The target is the PCI domain of the 26S proteasome regulatory subunit RPN3 from Saccharomyces cerevisiae.

Target sequence: ARYFFYLSKINAIQLDYSTANEYIIAAIRKAPHNSKSLGFLQQSNKLHCCIQLLMGDIPELSFFHQSNMQKSLLPYYHLTKAVKLGDLKKFTSTITKYKQLLLKDDTYQLCVRLRSNVIKTGIRIISLTYKKISLRDICLKLNLDSEQTVEYMVSRAIRDGVIEAKINHEDGFIETTELLN

Starting minibinder sequence: SRRRREYNALSDDSKYLLKIALDIVDDFRSGSDDDDDDDKRRELFEIAMSLMYKNGWMIFLFN

Computed backbone of the complex, before any changes:
């Protein structure tokens, strides 16, 4: 089981989340289900949560309620909620609150990567809510530092196909161009 | 020292990958994995050594 666990970690840090997910599922499936393996299973589920979130998937509530996993996964549950809601303020406070634990779990670096996912989700939710919205309003709603940051992140989201919109750079707003299918 | 300077020059992702590789080496030397066969343990060790060699991190295996 450690074989698959370490291969998952290597692939995740190297940005191959699909392969990392296959390996962590294999690690969890092949691990013995006894008291000696509880620590390994807890660590593996922590990694699996991070990988799923990085892939753009949201683990179900039942994932966090697995037998003997609730306390160990609690920081990851709070991270999941922040990612699901696109709530950067909640995300940042959760990362800060649990930093030492995430470092001990060897998941901190992966969790920090989720910031871009949180922002993308926030931008997507805004695009589904508003036909037209100013960059300033996006900045305020997402608690971002500047309209320049918003413009960059929205431009990236358009390029990556996260939203379908056009930026009016002169007047500082975006307008959605098509309803999502 | 040279070792410390080279470590501090690494990116955060490289530091993290290096830690993973060193953990693999430590686990192999200790024989601590109880459910993988010897072939898988050896393959993982060789992967860790290859990562360290490819990245020029062999200095971190000494001391």
């Amino acid at each position: 089981a450690r074989y698959f666990f370490y291969l998952s970690k290597i692939n995740a840090i190297q940005l191959d989340y699909s392969t990392a997910n296959e390996y962590i599922i294999a690690a969890i499936r092949k691990a013995p289900h006894n008291s000696k393996s509880l620590g390994f299973l807890q660590q593996s589920n922590k990694l699996h949560c991070c990988i799923q979130l990085l892939m753009g998937d949201i683990p179900e509530l039942s994932f966090f309620h697995q037998s003997n996993m609730q306390k160990s996964l609690l920081p990851y549950y709070h991270l999941t909620k922040a990612v699901k809601l696109g709530d950067l303020k909640k995300f940042t406070s959760t990362i800060t609150k649990y930093k030492q634990l995430l470092l001990k779990d060897d998941t901190y670096q992966l969790c920090v990567r989720l910031r871009s996912n949180v922002i993308k989700t926030g931008i997507r939710i805004i695009s589904l809510t508003y036909k037209k919205i100013s960059l300033r309003d996006i900045c305020l709603k997402l608690n971002l530092d500047s309209e320049q940051t918003v413009e960059y992140m929205v431009s990236r989201a358009i390029r990556d196909g996260v939203i379908e919109a056009k930026i009016n750079h002169e007047d500082g707003f975006i307008e959605t161009t098509e309803l999502l299918n | 020292s040279r070792r410390r300077r080279e470590y501090n020059a690494l990116s955060d992702d490289s530091k993290y990958l290096l830690k993973i590789a060193l953990d693999i080496v430590d686990d192999f030397r200790s024989g601590s994995d109880d459910d993988d066969d010897d072939d898988k343990r050896r393959e993982l060790f060789e992967i860790a050594m290859s990562l360290m060699y490819k990245n020029g991190w062999m200095i971190f295996l000494f001391n």

All structures and outcomes here are computed, not measured.

## Candidate 1

What does glycine in place of the binder's Asp12 do?

Result: It ranks about level with the starting design, which remains the template, the best design so far. Either residue only grazes the target's Gln109, so the acidic side chain seems dispensable.

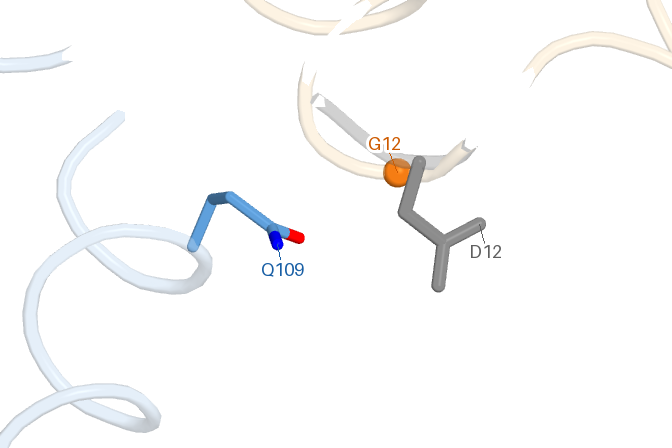
Glycine in place of Asp12 near target Gln109, with old side chains gray, new ones orange and target residues blue. In every panel, a dashed line is a polar contact in that particular model; the text counts only contacts that most of the models share.

## Candidate 2

What about glycine in place of Asp12, phenylalanine in place of Asp33 and glutamate in place of Lys40?

Result: The set is predicted to be harmless, but is not adopted. Glu40 gains a salt bridge to the target's Lys30, while loop position 33 loses contact with target Arg2.

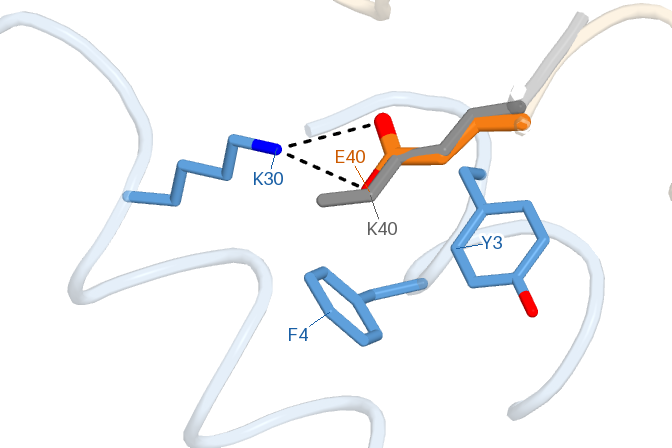
Glutamate in place of Lys40, with target Tyr3, Phe4 and Lys30.

## Candidate 3

How do glutamate in place of Lys40, arginine in place of Glu43 and phenylalanine in place of Trp57 fare?

Result: The candidate ranks lower than the template. Arg43 lacks glutamate's hydrogen bond to the target's Tyr3 and hardly reaches the ring. That is a plausible cause, since candidate 2 tolerates Glu40 and position 57 makes no lasting contact.

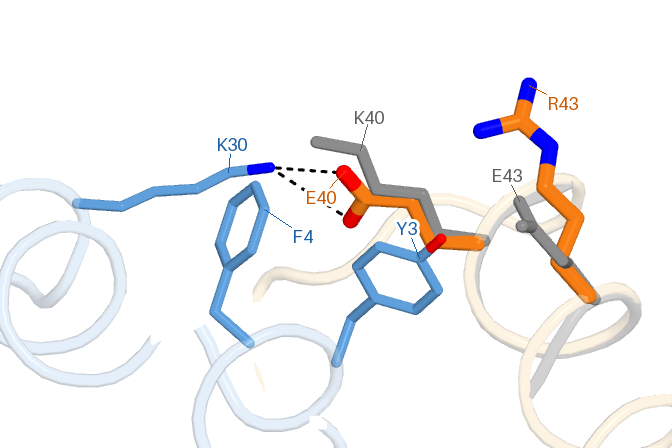
Glutamate in place of Lys40 and arginine in place of Glu43, with target Tyr3 and Lys30.

## Candidate 4

What if glutamate in place of Lys40 accompanies isoleucine in place of Leu44?

Result: The pair is predicted to strengthen binding slightly and enters the template. In the third helix, Glu40 still rests on the target's Tyr3, and Ile44 on its Tyr3, Tyr6 and Leu7. These unchanged partners leave the gain unexplained.

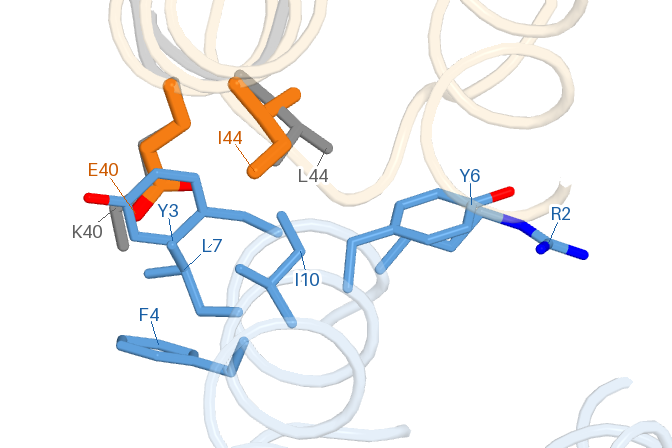
Isoleucine in place of Leu44 and glutamate in place of Lys40, with target Tyr3, Tyr6 and Leu7.

## Candidate 5

What follows from serine in place of both Asp13 and Ile24?

Result: The candidate is far less likely to bind, by the model, and cannot be placed reliably. Serine can reproduce neither Asp13's salt bridge to the target's Arg113 nor Ile24's bulk against its Tyr6, so the second helix may lose two anchors.

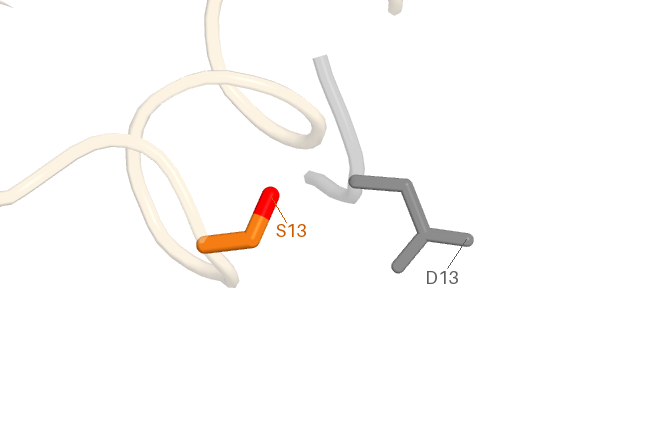
Serine in place of Asp13, with the old binder laid onto the new pose.

## Candidate 6

What about glutamine in place of Leu17, glutamate in place of Asp27 and leucine in place of Glu40?

Result: The predicted effect is negative. Glu27 keeps the salt bridge to target Arg2 but loses the hydrogen bond to target Tyr6, perhaps through its extra length. Gln17 puts a polar group against the target's hydrophobic Ile13, and Leu40 shifts from target Tyr3 to Phe4.

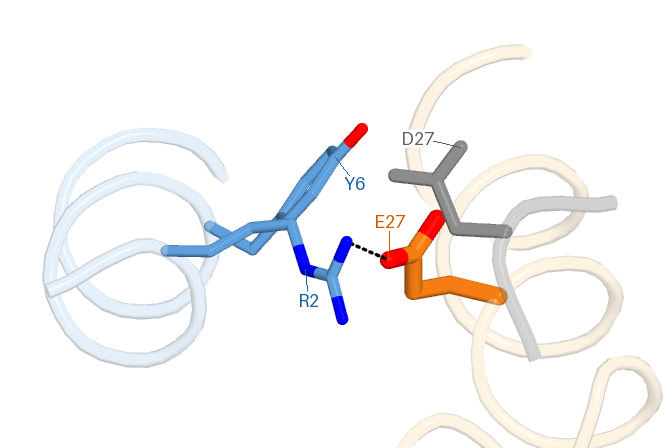
Glutamate in place of Asp27, with target Arg2 and Tyr6.

## Candidate 7

How do tryptophan in place of Asp27, valine in place of Asp35 and tyrosine in place of Asp36 fare?

Result: They are predicted to weaken binding greatly, and the binder's position becomes uncertain. In the template, Asp27 pairs with the target's Arg2 and Asp36 hydrogen-bonds to the backbone of its first three residues. Large neutral rings probably suit neither job.

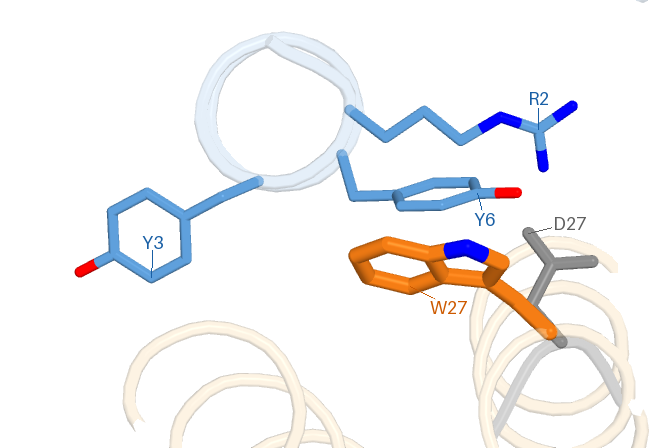
Tryptophan in place of Asp27, with target Arg2, Tyr3 and Tyr6.

## Candidate 8

What happens with isoleucine in place of Glu40 and methionine in place of Ile44?

Result: The candidate ranks far lower, with no dependable binding arrangement. Long, flexible methionine may fit poorly among the target's Tyr3, Tyr6 and Leu7, though Ile40 could share the blame.

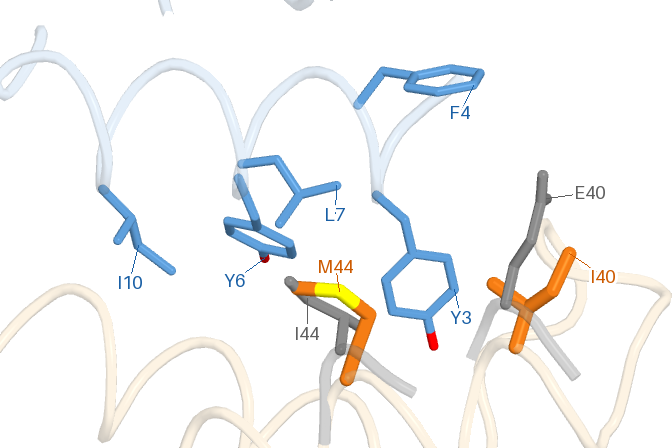
Methionine in place of Ile44 and isoleucine in place of Glu40, with target Tyr3, Tyr6 and Leu7.

## Candidate 9

What does alanine in place of Tyr16 do?

Result: The mutation is predicted to be slightly helpful and is kept. Alanine still meets the target's Ile13 and Gln109, without tyrosine's hydrogen bond to the backbone of target Asp106. The ring seems unnecessary, and alanine's preference for helices may help.

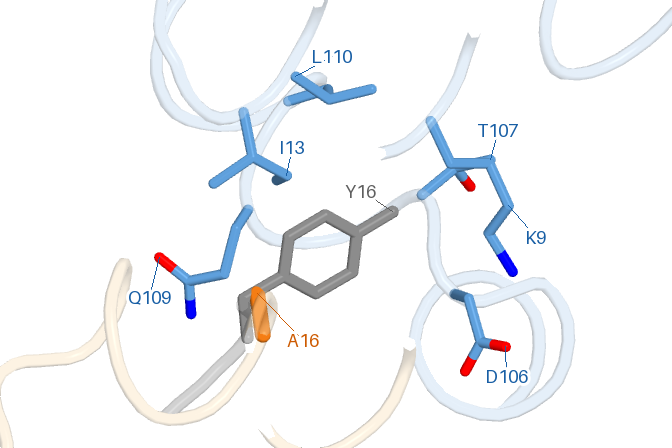
Alanine in place of Tyr16, with target Ile13, Asp106 and Gln109.

## Candidate 10

What about lysine in place of Ala9, leucine in place of Ala21 and histidine in place of Glu43?

Result: The candidate is more likely to bind, by the model, and becomes the template. Leu21 reaches the target's Ile10, His43 preserves the hydrogen bond and packing with its Tyr3, and the binder's Lys9 has no stable target partner. The new hydrophobic contact may contribute, but no mutation is tested alone.

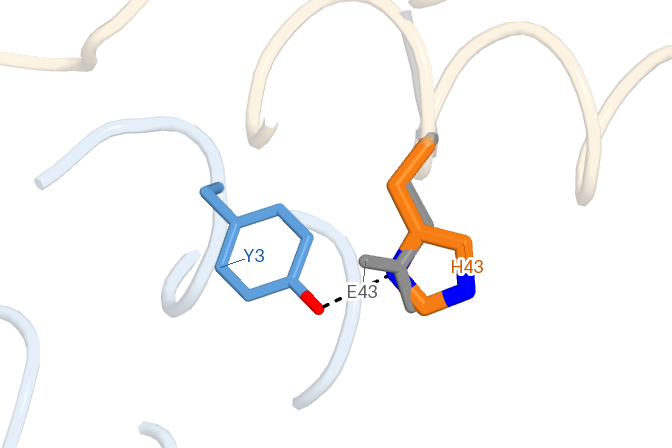
Histidine in place of Glu43, with target Tyr3.

## Candidate 11

What follows from alanine in place of both Ser32 and Ile44, with glutamate in place of His43?

Result: The predicted effect is strongly negative. Ala32 loses a hydrogen bond to target Arg2, Glu43 leaves target Tyr3 for Tyr23, and Ala44 no longer reaches target Tyr6. Earlier templates tolerate Glu43, so lost bulk at position 44 is a likelier suspect.

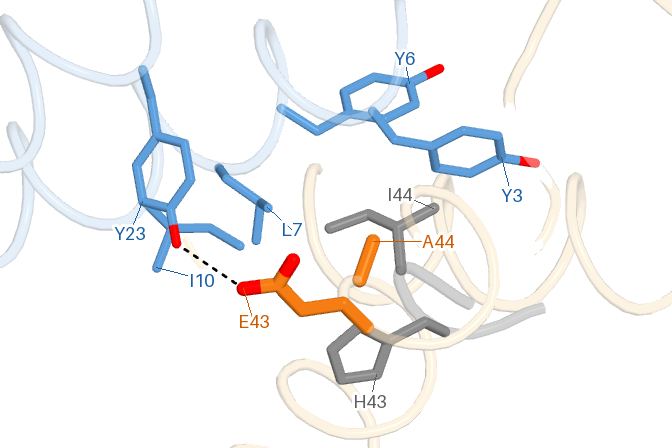
Alanine in place of Ile44 and glutamate in place of His43, with target Tyr3, Tyr6 and Tyr23.

## Candidate 12

How do histidine in place of Asp12 and tryptophan in place of Asp36 fare?

Result: Together they are predicted to be harmful. His12 leans on the target's Gln109 and Trp36 on its Arg2, Tyr3 and Tyr6. This packing apparently cannot replace the lost hydrogen bonds from Asp36 to the target's backbone and from Asp13 to Gln109.

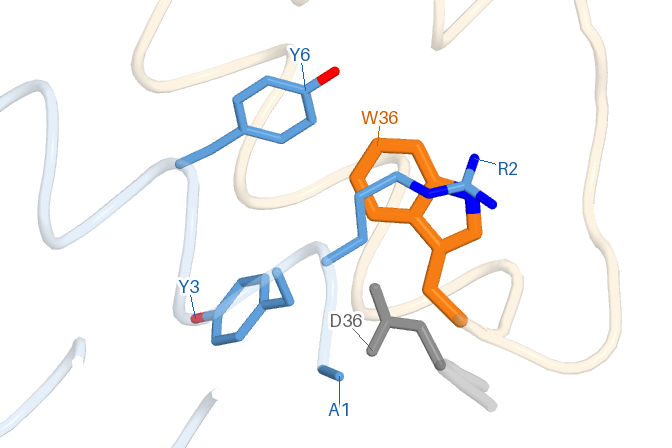
Tryptophan in place of Asp36, with target Ala1, Arg2, Tyr3 and Tyr6.

## Candidate 13

What happens with glutamine in place of Asp34 and tryptophan in place of His43?

Result: Binding is predicted to weaken sharply. Gln34 gives up a salt bridge to target Arg2, and Trp43 abandons target Tyr3 for Leu7. The binder's Asp36 also loses backbone hydrogen bonds, suggesting a displaced loop.

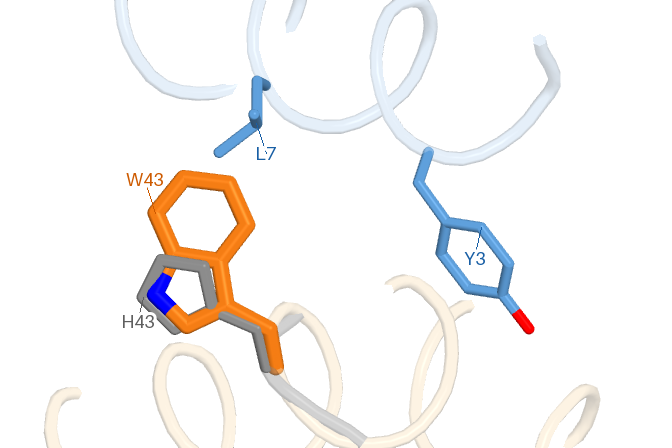
Tryptophan in place of His43, with target Tyr3 and Leu7.

## Candidate 14

What about proline in place of Leu21, glutamate in place of His43 and leucine in place of Ile44?

Result: The candidate ranks far lower. Pro21 loses the target's Ile10, and Leu44 its Leu7. Since Glu43 and Leu44 both occur in the starting design, suspicion falls on proline, which tends to break helices.

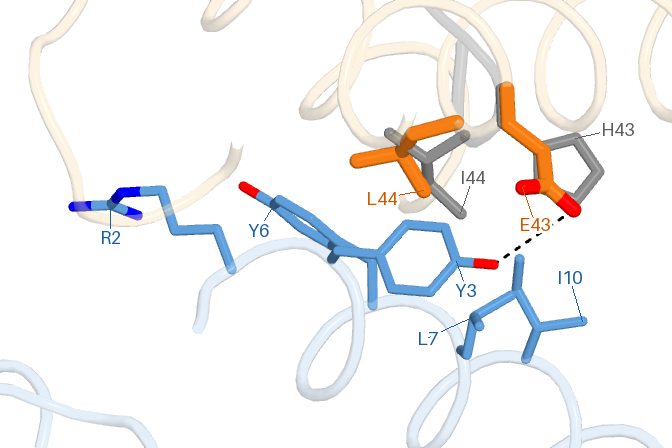
Leucine in place of Ile44 and glutamate in place of His43, with target Tyr3, Tyr6 and Leu7.

## Candidate 15

What follows from threonine in place of Asp12, asparagine in place of Asp23 and phenylalanine in place of Asp34?

Result: The candidate is less likely to bind, by the model. Thr12 hydrogen-bonds to target Gln109, Asn23 removes a like charge near target Asp106, and Phe34 trades a salt bridge with target Arg2 for broader packing. These mixed changes offer no clear explanation.

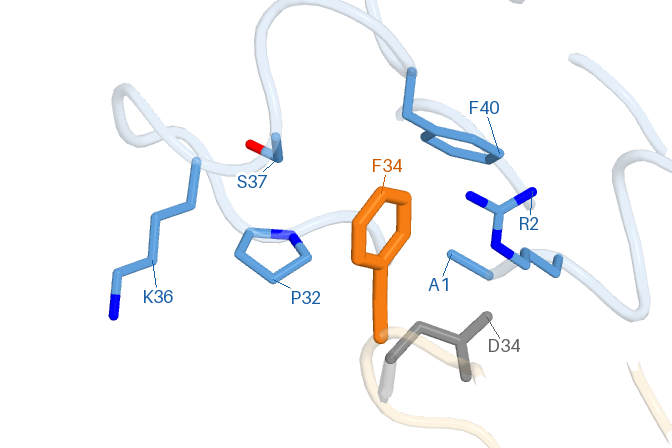
Phenylalanine in place of Asp34, with target Arg2, Ser37 and Phe40.

## Candidate 16

How do alanine in place of Ser32, threonine in place of Asp34 and arginine in place of Glu46 fare?

Result: The predicted effect is slightly positive, and all three join the template. The loop loses a hydrogen bond and a salt bridge to target Arg2, and Arg46 makes no lasting contact, so the contacts do not explain the gain.

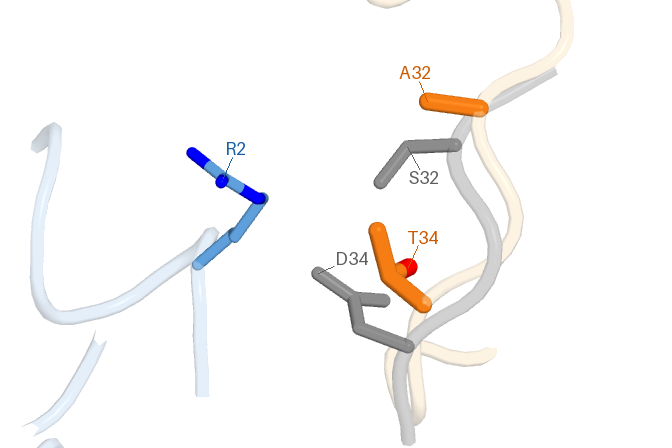
Threonine in place of Asp34 and alanine in place of Ser32, with target Arg2.

## Candidate 17

What happens with glycine in place of Asp12, asparagine in place of Ser14 and phenylalanine in place of Asp33?

Result: The candidate ranks higher and becomes the template. Phe33 lies against the target's Arg2 and Tyr6, and the backbone of the binder's Ala32 hydrogen-bonds to that arginine. Gly12 and Asn14 add no contacts. The ring may be responsible, though it finds no partner in candidate 2, so its surroundings probably matter.

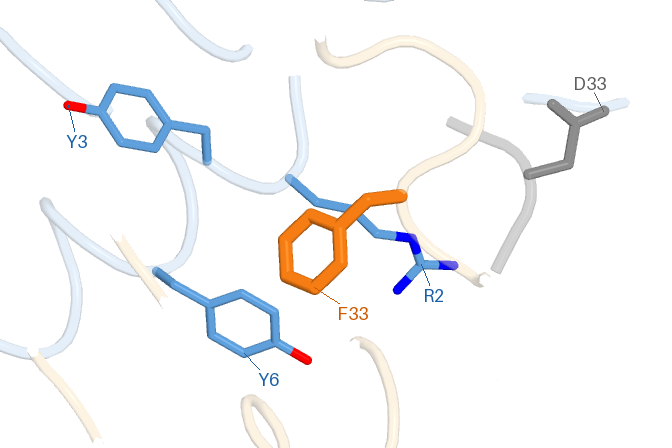
Phenylalanine in place of Asp33 near target Arg2, Tyr3 and Tyr6, with the old binder laid onto the new pose.

## Candidate 18

What about isoleucine in place of the binder's Arg3, glutamine in place of Arg4 and tyrosine in place of Phe28?

Result: The predicted effect is neutral, and the template stands. None of these positions steadily engages the target, before or after.

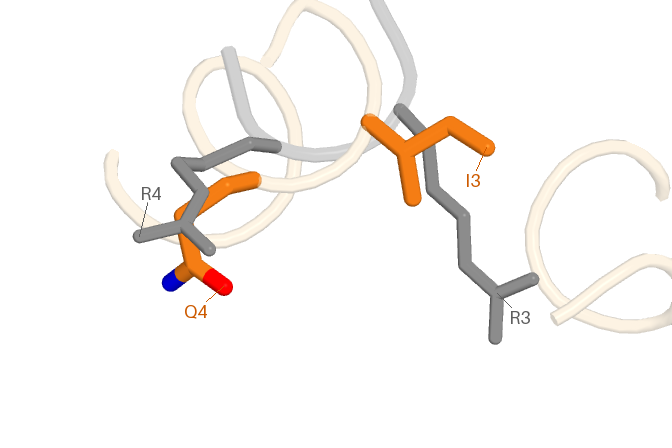
Isoleucine in place of Arg3 and glutamine in place of Arg4.

## What does this target want?

Candidate 17 is the best overall, ranking far higher than the start, with a confidently predicted interface.

Final sequence: SRRRREYNKLSGDNKALLKILLDIVDDFRSGAFTDDDDDERRHIFRIAMSLMYKNGWMIFLFN

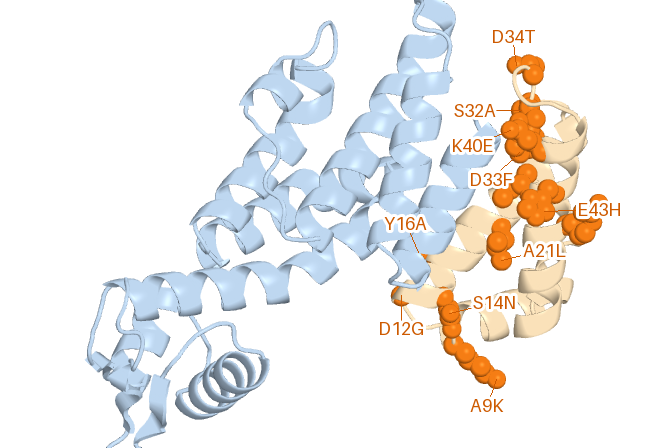
The final complex, with the target pale blue, the binder pale orange and side chains that differ from the start as orange spheres.

The predictions favor branched hydrophobic side chains along the target's first helix: the binder's Ile44 against Tyr3, Tyr6 and Leu7, its Ile24 against Tyr6, and its Leu21 and Leu51 against Ile10. Around these, they favor binder aspartates at 13 for the target's Gln109 and Arg113, at 27 for its Arg2 and Tyr6, and at 36 for the backbone of its first residues. Histidine or glutamate at 43 can hydrogen-bond to target Tyr3, alanine suffices at 16, and phenylalanine at 33 can cover target Arg2 and Tyr6 in a suitable loop.

They disfavor large rings at 27, 36 and 43, arginine at 43, serine at 13 and 24, alanine or methionine at 44, and proline at 21. Each of these comes with other mutations, so its individual cost remains an inference.